# Side-chain changes in a minibinder against phosphoglycolate phosphatase

Target, phosphoglycolate phosphatase: MTNKRIKNIIFDFDGVILDSVPIKTEAYRRLFKNYDNELIEKLVNYHELNGGISRYKKIEYFFKKILKQKVTEQEVFTYANKYSEITKEELIKEKYIIQDAFNFIKENYKKYNIHIASGADENDLKYICDKLNLTRYFLTINGSPKEKKEIIKNILENNSYKKDETILIGDSINDYEASVSNQIEFYGFNNIKLQKFKYVKSFKTLNNLIL

Starting minibinder: GGGDDDKEESVRNQIKAYGILIPHVKEFKANGKDPDSKKDMDDLKAAFRKDAKAAGLDEFLIDQVEEKAKEVVLMFLNDPNTTKQDVVDILVKR

The predicted pose of the binder on its target:
């Protein structure tokens, strides 16, 4: 018998609740479709290695480092808005919901205090959750511009949650960094590279991991 | 560029770059440096970049690995059993 039963679960969104990573990757190909494919693939490679870096920095990187061209802040903003339009239209399709995670959330949202902490734009995130009828399962839905470590800190403080009763489930090393910063346990999901850490292979067995 | 040979060279160069970074990360840890200090992180990145340039590594690769410096620092600070192979397994793109 242990007194450290988990009560609070914080989820990353992309790659955990929604199978959005390929769509976000394809959005860069569509955004820059008029450029040589070799140049686009350099951007895609940078994007895939830098999951925690904003779309603004990735667009800047494309122009400044890959194309070796100047780009204004307004031009970056224009591309970032086009990126959002490409991704939001596709990301509201139910077929991208990761059923394993969603089934756990749907079955357990009254048992656990469940929140989203995401690097995605908060307004886009809330719109997507509303369109997919996911909003009711989460006590809060939080995204950028706040950093993920600050989002988690605010969740803990605003609700007086105990750190040893709270976990973060994520698919990137950036999620691990945010968990360490807040002294809560991290569980990897949907990314074989994270199996060095505590890891959810299936949400069907999650209760066994958090007993 | 021929497919498999280019991929193998890319993987080797990434491993070499992390191999140059890791001793600096270990020194950072041993000297009690702070990963939340911009100055401490900038000093680490500068030391890495100097050695990587001296080793003849490509600028795009150096930038790529430098962007991961904080992640590598946190791995070593938060797990004393962290190895070079752990870094390679997590961060090298194959």
């Amino acid at each position: 018998m242990t007194n450290k039963r988990i009560k609070n679960i914080i989820f990353d969104f992309d790659g955990v609740i929604l199978d959005s990573v390929p769509i976000k990757t394809e959005a860069y190909r569509r955004l820059f479709k008029n450029y040589d494919n070799e140049l686009i693939e350099k951007l895609v490679n940078y994007h895939e290695l830098n999951g925690g870096i904003s779309r603004y920095k990735k667009i800047e990187y494309f122009f400044k480092k890959i194309l070796k061209q100047k780009v204004t802040e307004q031009e970056v903003f224009t591309y970032a808005n086009k990126y959002s339009e490409i991704t939001k239209e596709e990301l509201i399709k139910e077929k991208y919901i990761i059923q394993d995670a969603f089934n756990f959330i749907k079955e357990n949202y009254k048992k656990y205090n469940i929140h989203i902490a995401s690097g995605a734009d908060e307004n886009d995130l809330k719109y997507i959750c509303d369109k997919l009828n996911l909003t009711r399962y989460f006590l809060t839905i939080n995204g950028s511009p706040k950093e993920k470590k600050e989002i988690i800190k605010n969740i803990l403080e605003n609700n007086s949650y105990k750190k040893d009763e709270t976990i973060l489930i994520g698919d990137s090393i950036n999620d691990y960094e945010a968990s360490v910063s807040n002294q809560i346990e991290f569980y990897g999901f949907n990314n074989i590279k994270l199996q060095k850490f505590k890891y959810v292979k299936s949400f069907k067995t999650l209760n066994n991991l958090i007993l | 560029g021929g497919g498999d040979d280019d991929k193998e060279e890319s993987v080797r160069n990434q491993i070499k770059a992390y191999g140059i970074l890791i001793p600096h990360v270990k020194e950072f840890k041993a000297n009690g440096k702070d990963p939340d200090s911009k100055k401490d992180m900038d000093d680490l990145k500068a030391a890495f970049r100097k050695d990587a340039k001296a080793a003849g590594l490509d600028e795009f690769l150096i930038d790529q690995v430098e962007e991961k410096a904080k992640e590598v620092v946190l791995m070593f600070l938060n797990d004393p059993n962290t190895t070079k192979q752990d870094v390679v397994d997590i961060l090298v793109k194959r």

All structures and binding changes described here came from a computational model, and none was measured.

## Lys68 to Met

The Lys68 to Met mutant of the binder was predicted to lose affinity against the starting design, which remained the reference. The change removed a positive charge from helix 3, but neither design could be placed reliably on the target, so no contact explained the loss.

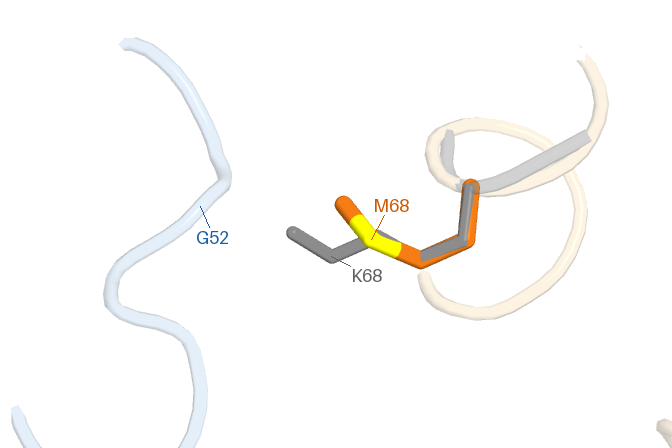
Lys68 to Met near target Gly52, with the old binder overlaid on the new pose (old side chain gray, new orange, target residues blue). The close-ups each come from a single predicted structure, whose polar contacts are dashed; the text follows the consensus of the predictions, so the two can differ.

## Ile90 to Trp

For Ile90 to Trp, the predicted effect on binding was unfavorable. A bulky aromatic ring replaced a compact, branched side chain in helix 4, with the binding geometry uncertain before and after.

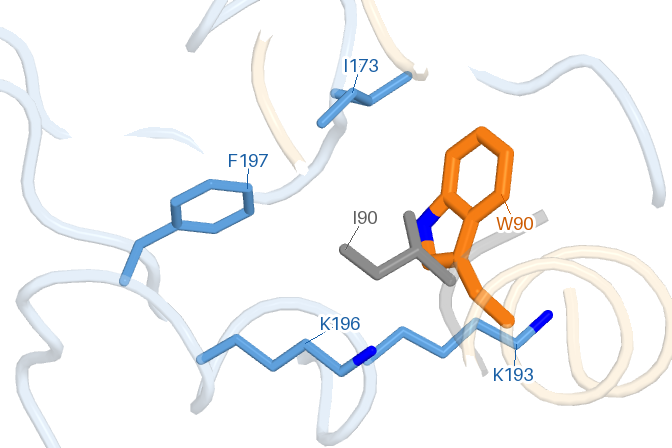
Ile90 to Trp, with target Ile173, Lys193, Lys196 and Phe197.

## Leu74 to Met

In the model, Leu74 to Met looked like a worse binder than the reference. This helix 3 side chain stayed hydrophobic but became more flexible. Without a trustworthy pose, the cause remained open.

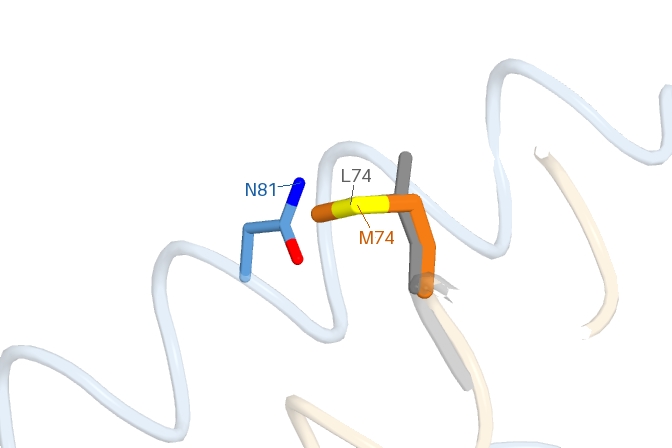
Leu74 to Met near target Asn81, with the old binder overlaid on the new pose.

## Asp89 to Thr

The Asp89 to Thr mutant lost predicted affinity. Threonine removed a negative charge from helix 4, but neither residue could be assigned a partner on the target.

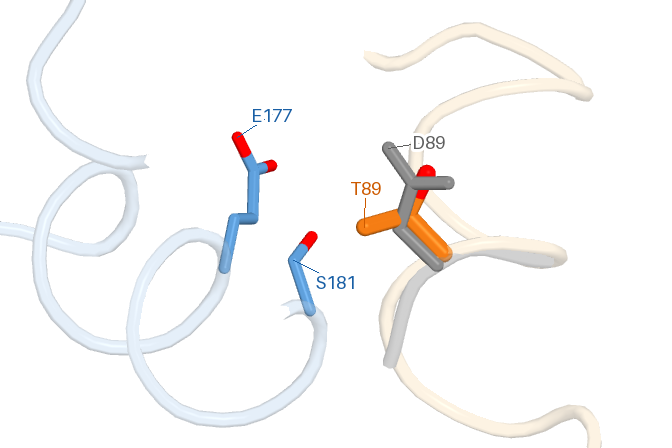
Asp89 to Thr near target Glu177 and Ser181, with the binders overlaid in the new pose.

## Ile90 to His

Ile90 to His was evaluated, and the computed verdict was unfavorable. As with tryptophan, a ring fared worse than isoleucine here, though there was no dependable interface to show why.

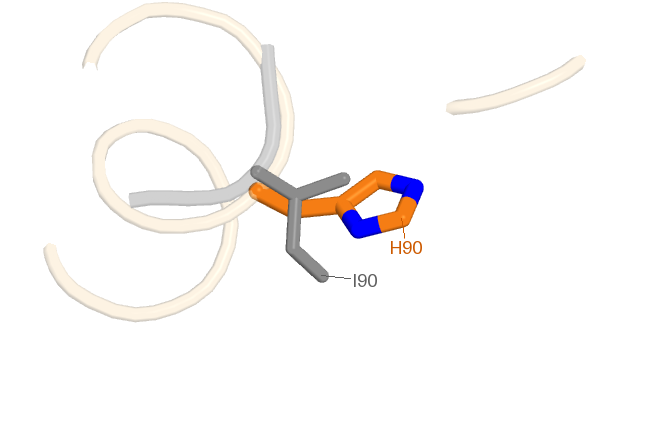
Ile90 to His, with the binders overlaid in the new pose and no target residue close enough to draw.

## Asn78 to His

The Asn78 to His mutant looked neither better nor worse than the reference in the prediction and was not kept. Both side chains can form hydrogen bonds, but whether this helix 3 position made any was unresolved.

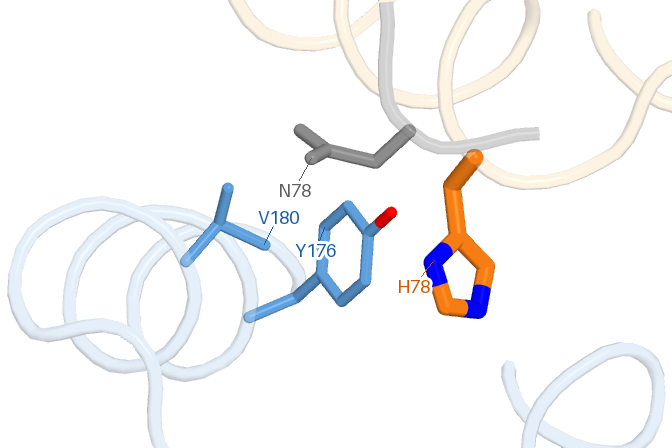
Asn78 to His, with target Tyr176 and Val180.

## Asp89 to Lys

Changing Asp89 to Lys lowered the predicted affinity. Reversing the charge thus hurt, as removing it had. Aspartate may have been useful here, although the uncertain poses could not confirm that.

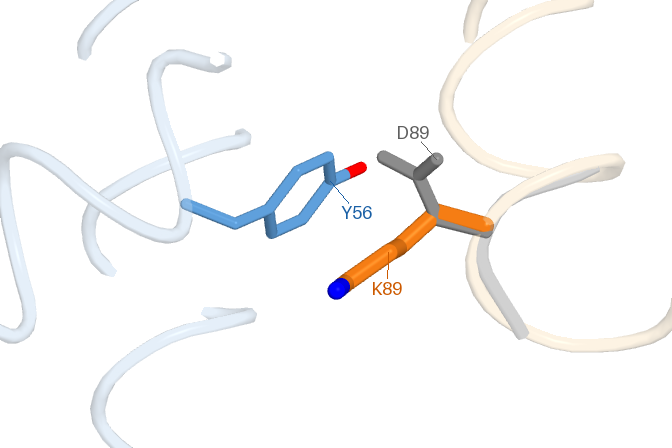
Asp89 to Lys near target Tyr56, with the binders overlaid in the new pose.

## Asp79 to Gln

The modelled effect of Asp79 to Gln on binding was unfavorable. A loop carboxylate became a longer, neutral amide, again with no reliable contacts to interpret. The starting design remained the reference.

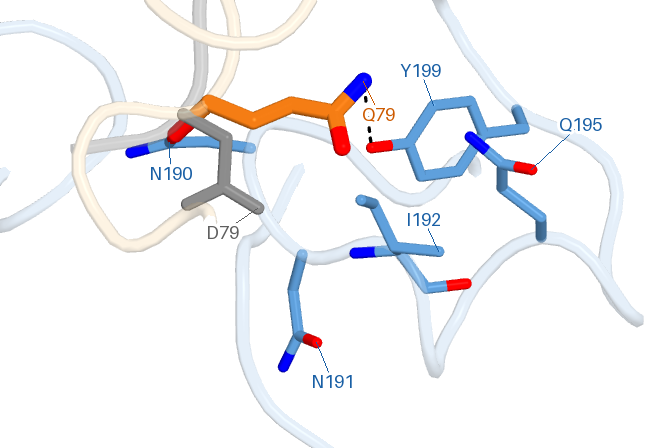
Asp79 to Gln near target Asn190, Asn191, Ile192, Gln195 and Tyr199, with the binders overlaid in the new pose.

## Glu71 to Ile

The Glu71 to Ile mutant was predicted to be a far better binder and became the reference. The binder now had a well-defined pose, in which Ile71 on helix 3 rested against target Ile173 and Glu177. Isoleucine plausibly gave Ile173 a hydrophobic partner, whereas a glutamate in the same place would have faced the like charge of Glu177.

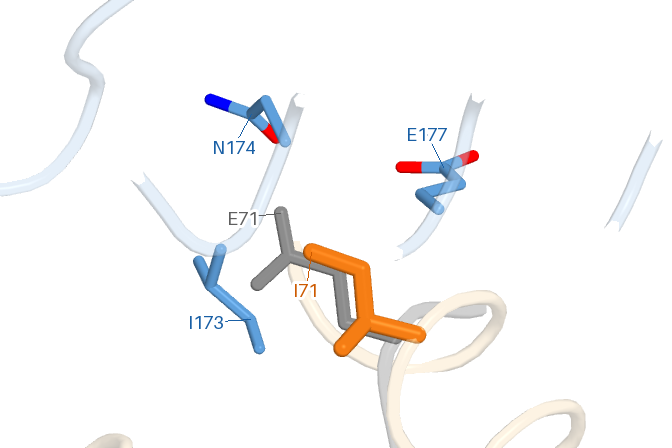
Glu71 to Ile, with target Ile173, Asn174 and Glu177.

## Gln64 to Ile

The Gln64 to Ile mutant kept about the same predicted affinity and was not adopted. On helix 3, glutamine had only grazed target Asn45, Leu49 and Tyr61, while isoleucine settled against Leu49. That hydrophobic pairing apparently offered little net benefit.

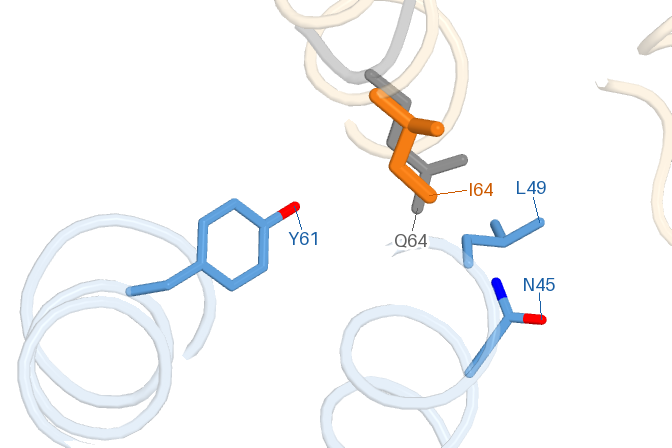
Gln64 to Ile, with target Asn45, Leu49 and Tyr61.

## Phe60 to Ile

Phe60 to Ile was judged neutral for predicted binding, so phenylalanine stayed. Its ring, on helix 3, had lain against target Lys42, Tyr61 and Ile66, whereas isoleucine merely brushed Tyr61 and Lys65. Giving up that packing without a clear cost suggested that it contributed little.

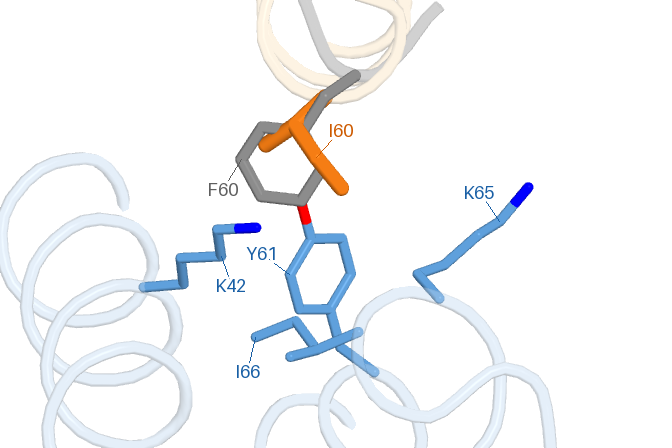
Phe60 to Ile, with target Lys42, Tyr61, Lys65 and Ile66.

## Lys93 to Ile

In the model, Lys93 to Ile looked like a better binder than the reference, and it was carried forward with Ile71. This loop lysine had contacted target Asn45 and Leu49, with a hydrogen bond to Asn45 and a salt bridge to Glu48. Isoleucine kept the packing and gave up both polar links. Meanwhile, binder Lys68 traded a hydrogen bond to the backbone of target Leu49 for packing against that residue.

Polar interactions compete with water, so a nonpolar neighbor for Leu49 may have been worth more than the bonds lost.

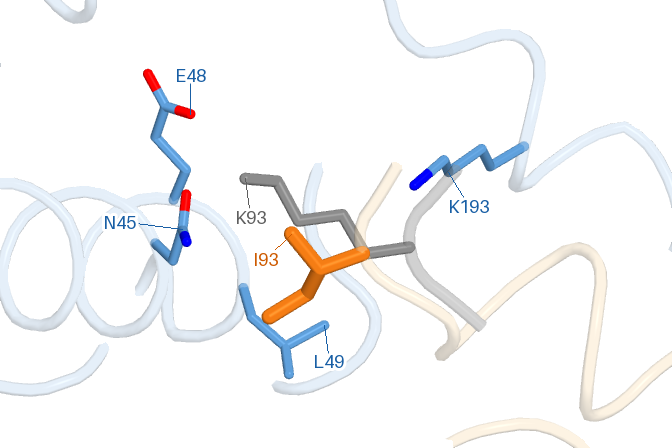
Lys93 to Ile, with target Asn45, Glu48, Leu49 and Lys193.

## Glu67 to Tyr

The Glu67 to Tyr mutant lost predicted affinity and was set aside. From helix 3, glutamate had leaned against target Tyr46 and hydrogen-bonded to it, but tyrosine found no lasting partner. A hydrogen bond from the backbone of binder Leu74 to target Tyr176 also disappeared, suggesting that the larger ring disturbed the fit further along the helix.

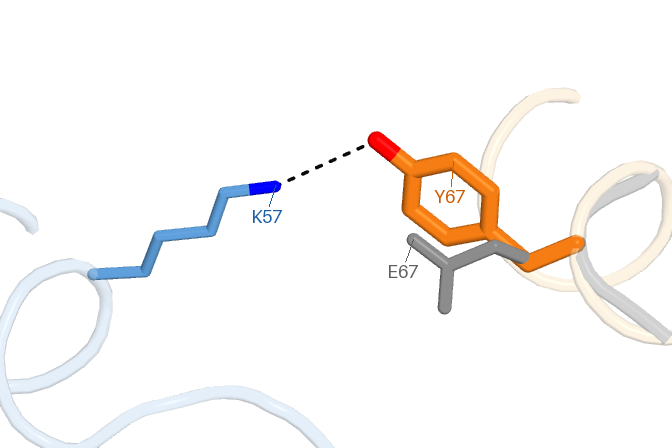
Glu67 to Tyr near target Lys57, with the binders overlaid in the new pose.

## Lys70 to His

Lys70 to His had a favorable predicted effect on binding and joined Ile71 and Ile93 in the reference. The helix 3 lysine had held its positive charge near target Lys149. Histidine, usually neutral, instead packed against target Glu177 and formed a hydrogen bond with it. Both the relief of repulsion and the new contact probably helped.

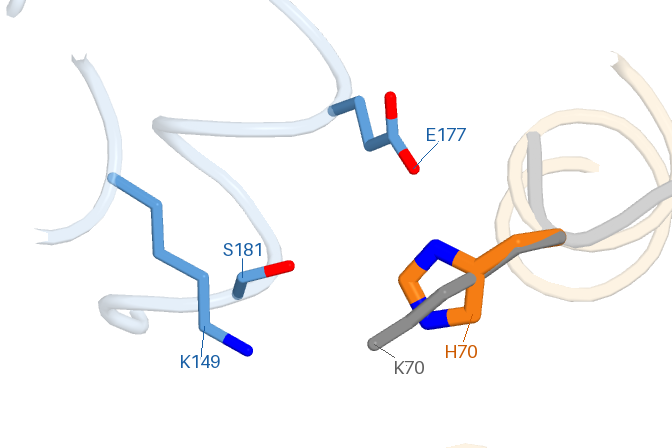
Lys70 to His, with target Lys149, Glu177 and Ser181.

## Ile90 to Glu

The Ile90 to Glu mutant was modelled as a far worse binder than the reference. Isoleucine had nestled against target Ile173, Lys196 and Phe197. Glutamate kept Ile173 and reached Lys193, without a salt bridge, but lost the other two. Placing a charge against a hydrophobic surface likely compounded the lost packing.

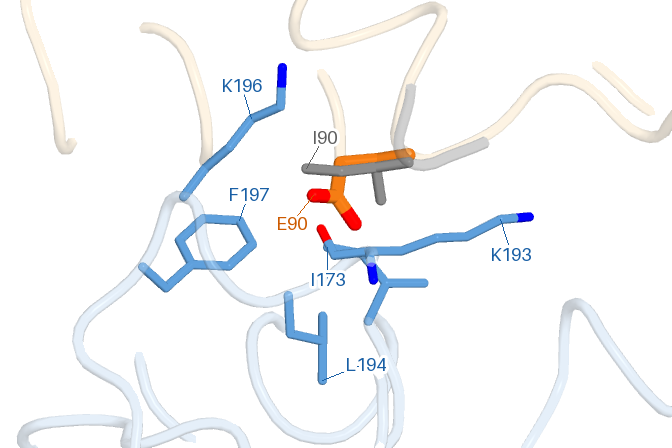
Ile90 to Glu, with target Ile173, Lys193, Leu194, Lys196 and Phe197.

## Gln64 to Phe

With Gln64 to Phe, predicted affinity held roughly steady, and the reference stood. Glutamine had no persistent target contact in this background. Phenylalanine reached target Tyr46 and Leu49, and binder Glu67 gained packing against Tyr46. As with isoleucine here, added hydrophobic contact brought no clear reward.

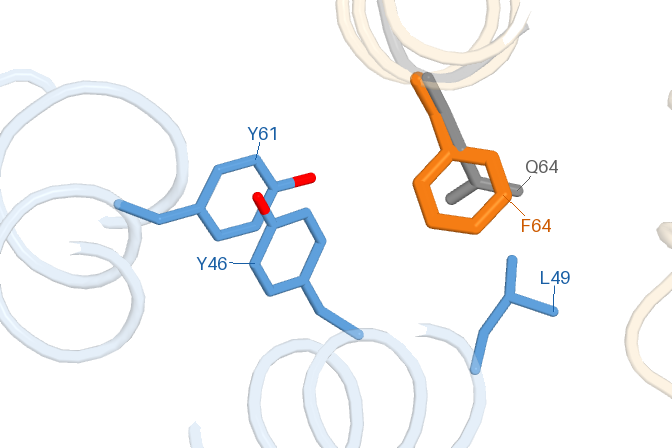
Gln64 to Phe, with target Tyr46, Leu49 and Tyr61.

## Asp86 to Trp

The computed effect of Asp86 to Trp on binding was neutral, so aspartate stayed. On helix 4, it had rested against target Lys196 and formed a salt bridge with it. Tryptophan lost the bridge but covered both Lys196 and Phe197, an exchange that may have roughly balanced.

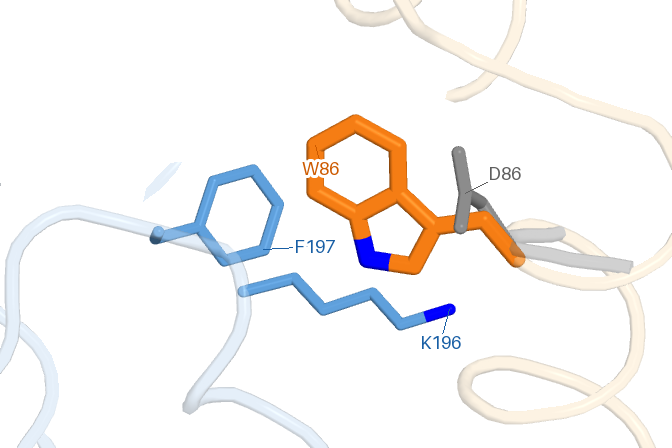
Asp86 to Trp, with target Lys196 and Phe197.

## Ile90 to Ala

Ile90 to Ala looked like a worse binder than the reference in the prediction. Alanine only skimmed target Ile173 and Lys193, and no longer reached Lys196 or Phe197. A new hydrogen bond between the backbone of binder Val92 and target Lys193 apparently could not make up for the missing packing.

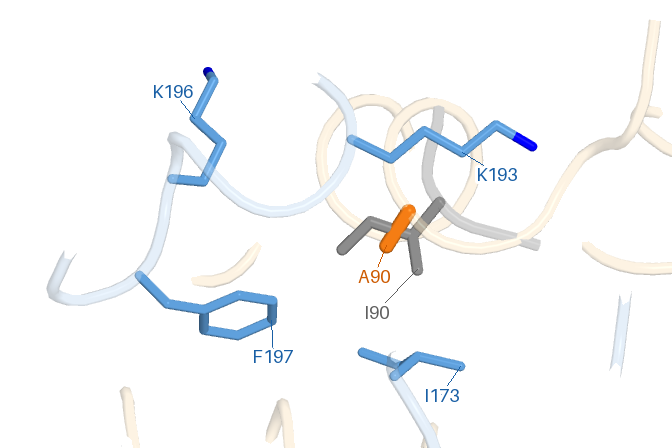
Ile90 to Ala, with target Ile173, Lys193, Lys196 and Phe197.

## The resulting design

The best design combined Lys70 to His, Glu71 to Ile and Lys93 to Ile. It was predicted to bind far better than the start, through a confidently modelled interface.

Its sequence: GGGDDDKEESVRNQIKAYGILIPHVKEFKANGKDPDSKKDMDDLKAAFRKDAKAAGLDEFLIDQVEEKAHIVVLMFLNDPNTTKQDVVDILVIR

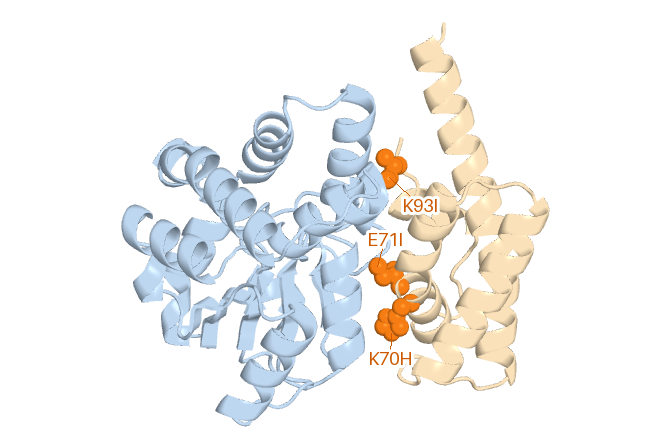
The whole final complex, with the target pale blue, the binder pale orange and side chains that differ from the start as orange spheres.

## What this target wants from a binder

The predictions favored branched hydrophobic side chains at three binder positions: Ile71 against target Ile173 and Glu177, Ile90 against Ile173, Lys196 and Phe197, and Ile93 against Asn45 and Leu49. At binder position 70, they preferred histidine, a hydrogen-bonding partner for target Glu177, to a positive charge near Lys149.

Around these, binder Leu74, Met75 and Leu91 covered the target surface formed by Ile173, Tyr176, Glu177 and Val180. Binder Lys68 hydrogen-bonded to target Asn50, Asn174 and, in the final model, the Leu49 backbone, while binder Asn78 bonded to target Tyr176. Binder positions 60, 64 and 86 tolerated the hydrophobic replacements tried without benefiting.

The predictions argued against glutamate at binder position 71, tyrosine in place of Glu67, and every replacement tried for Ile90. Shrinking that side chain was costly, and making it acidic was costlier still.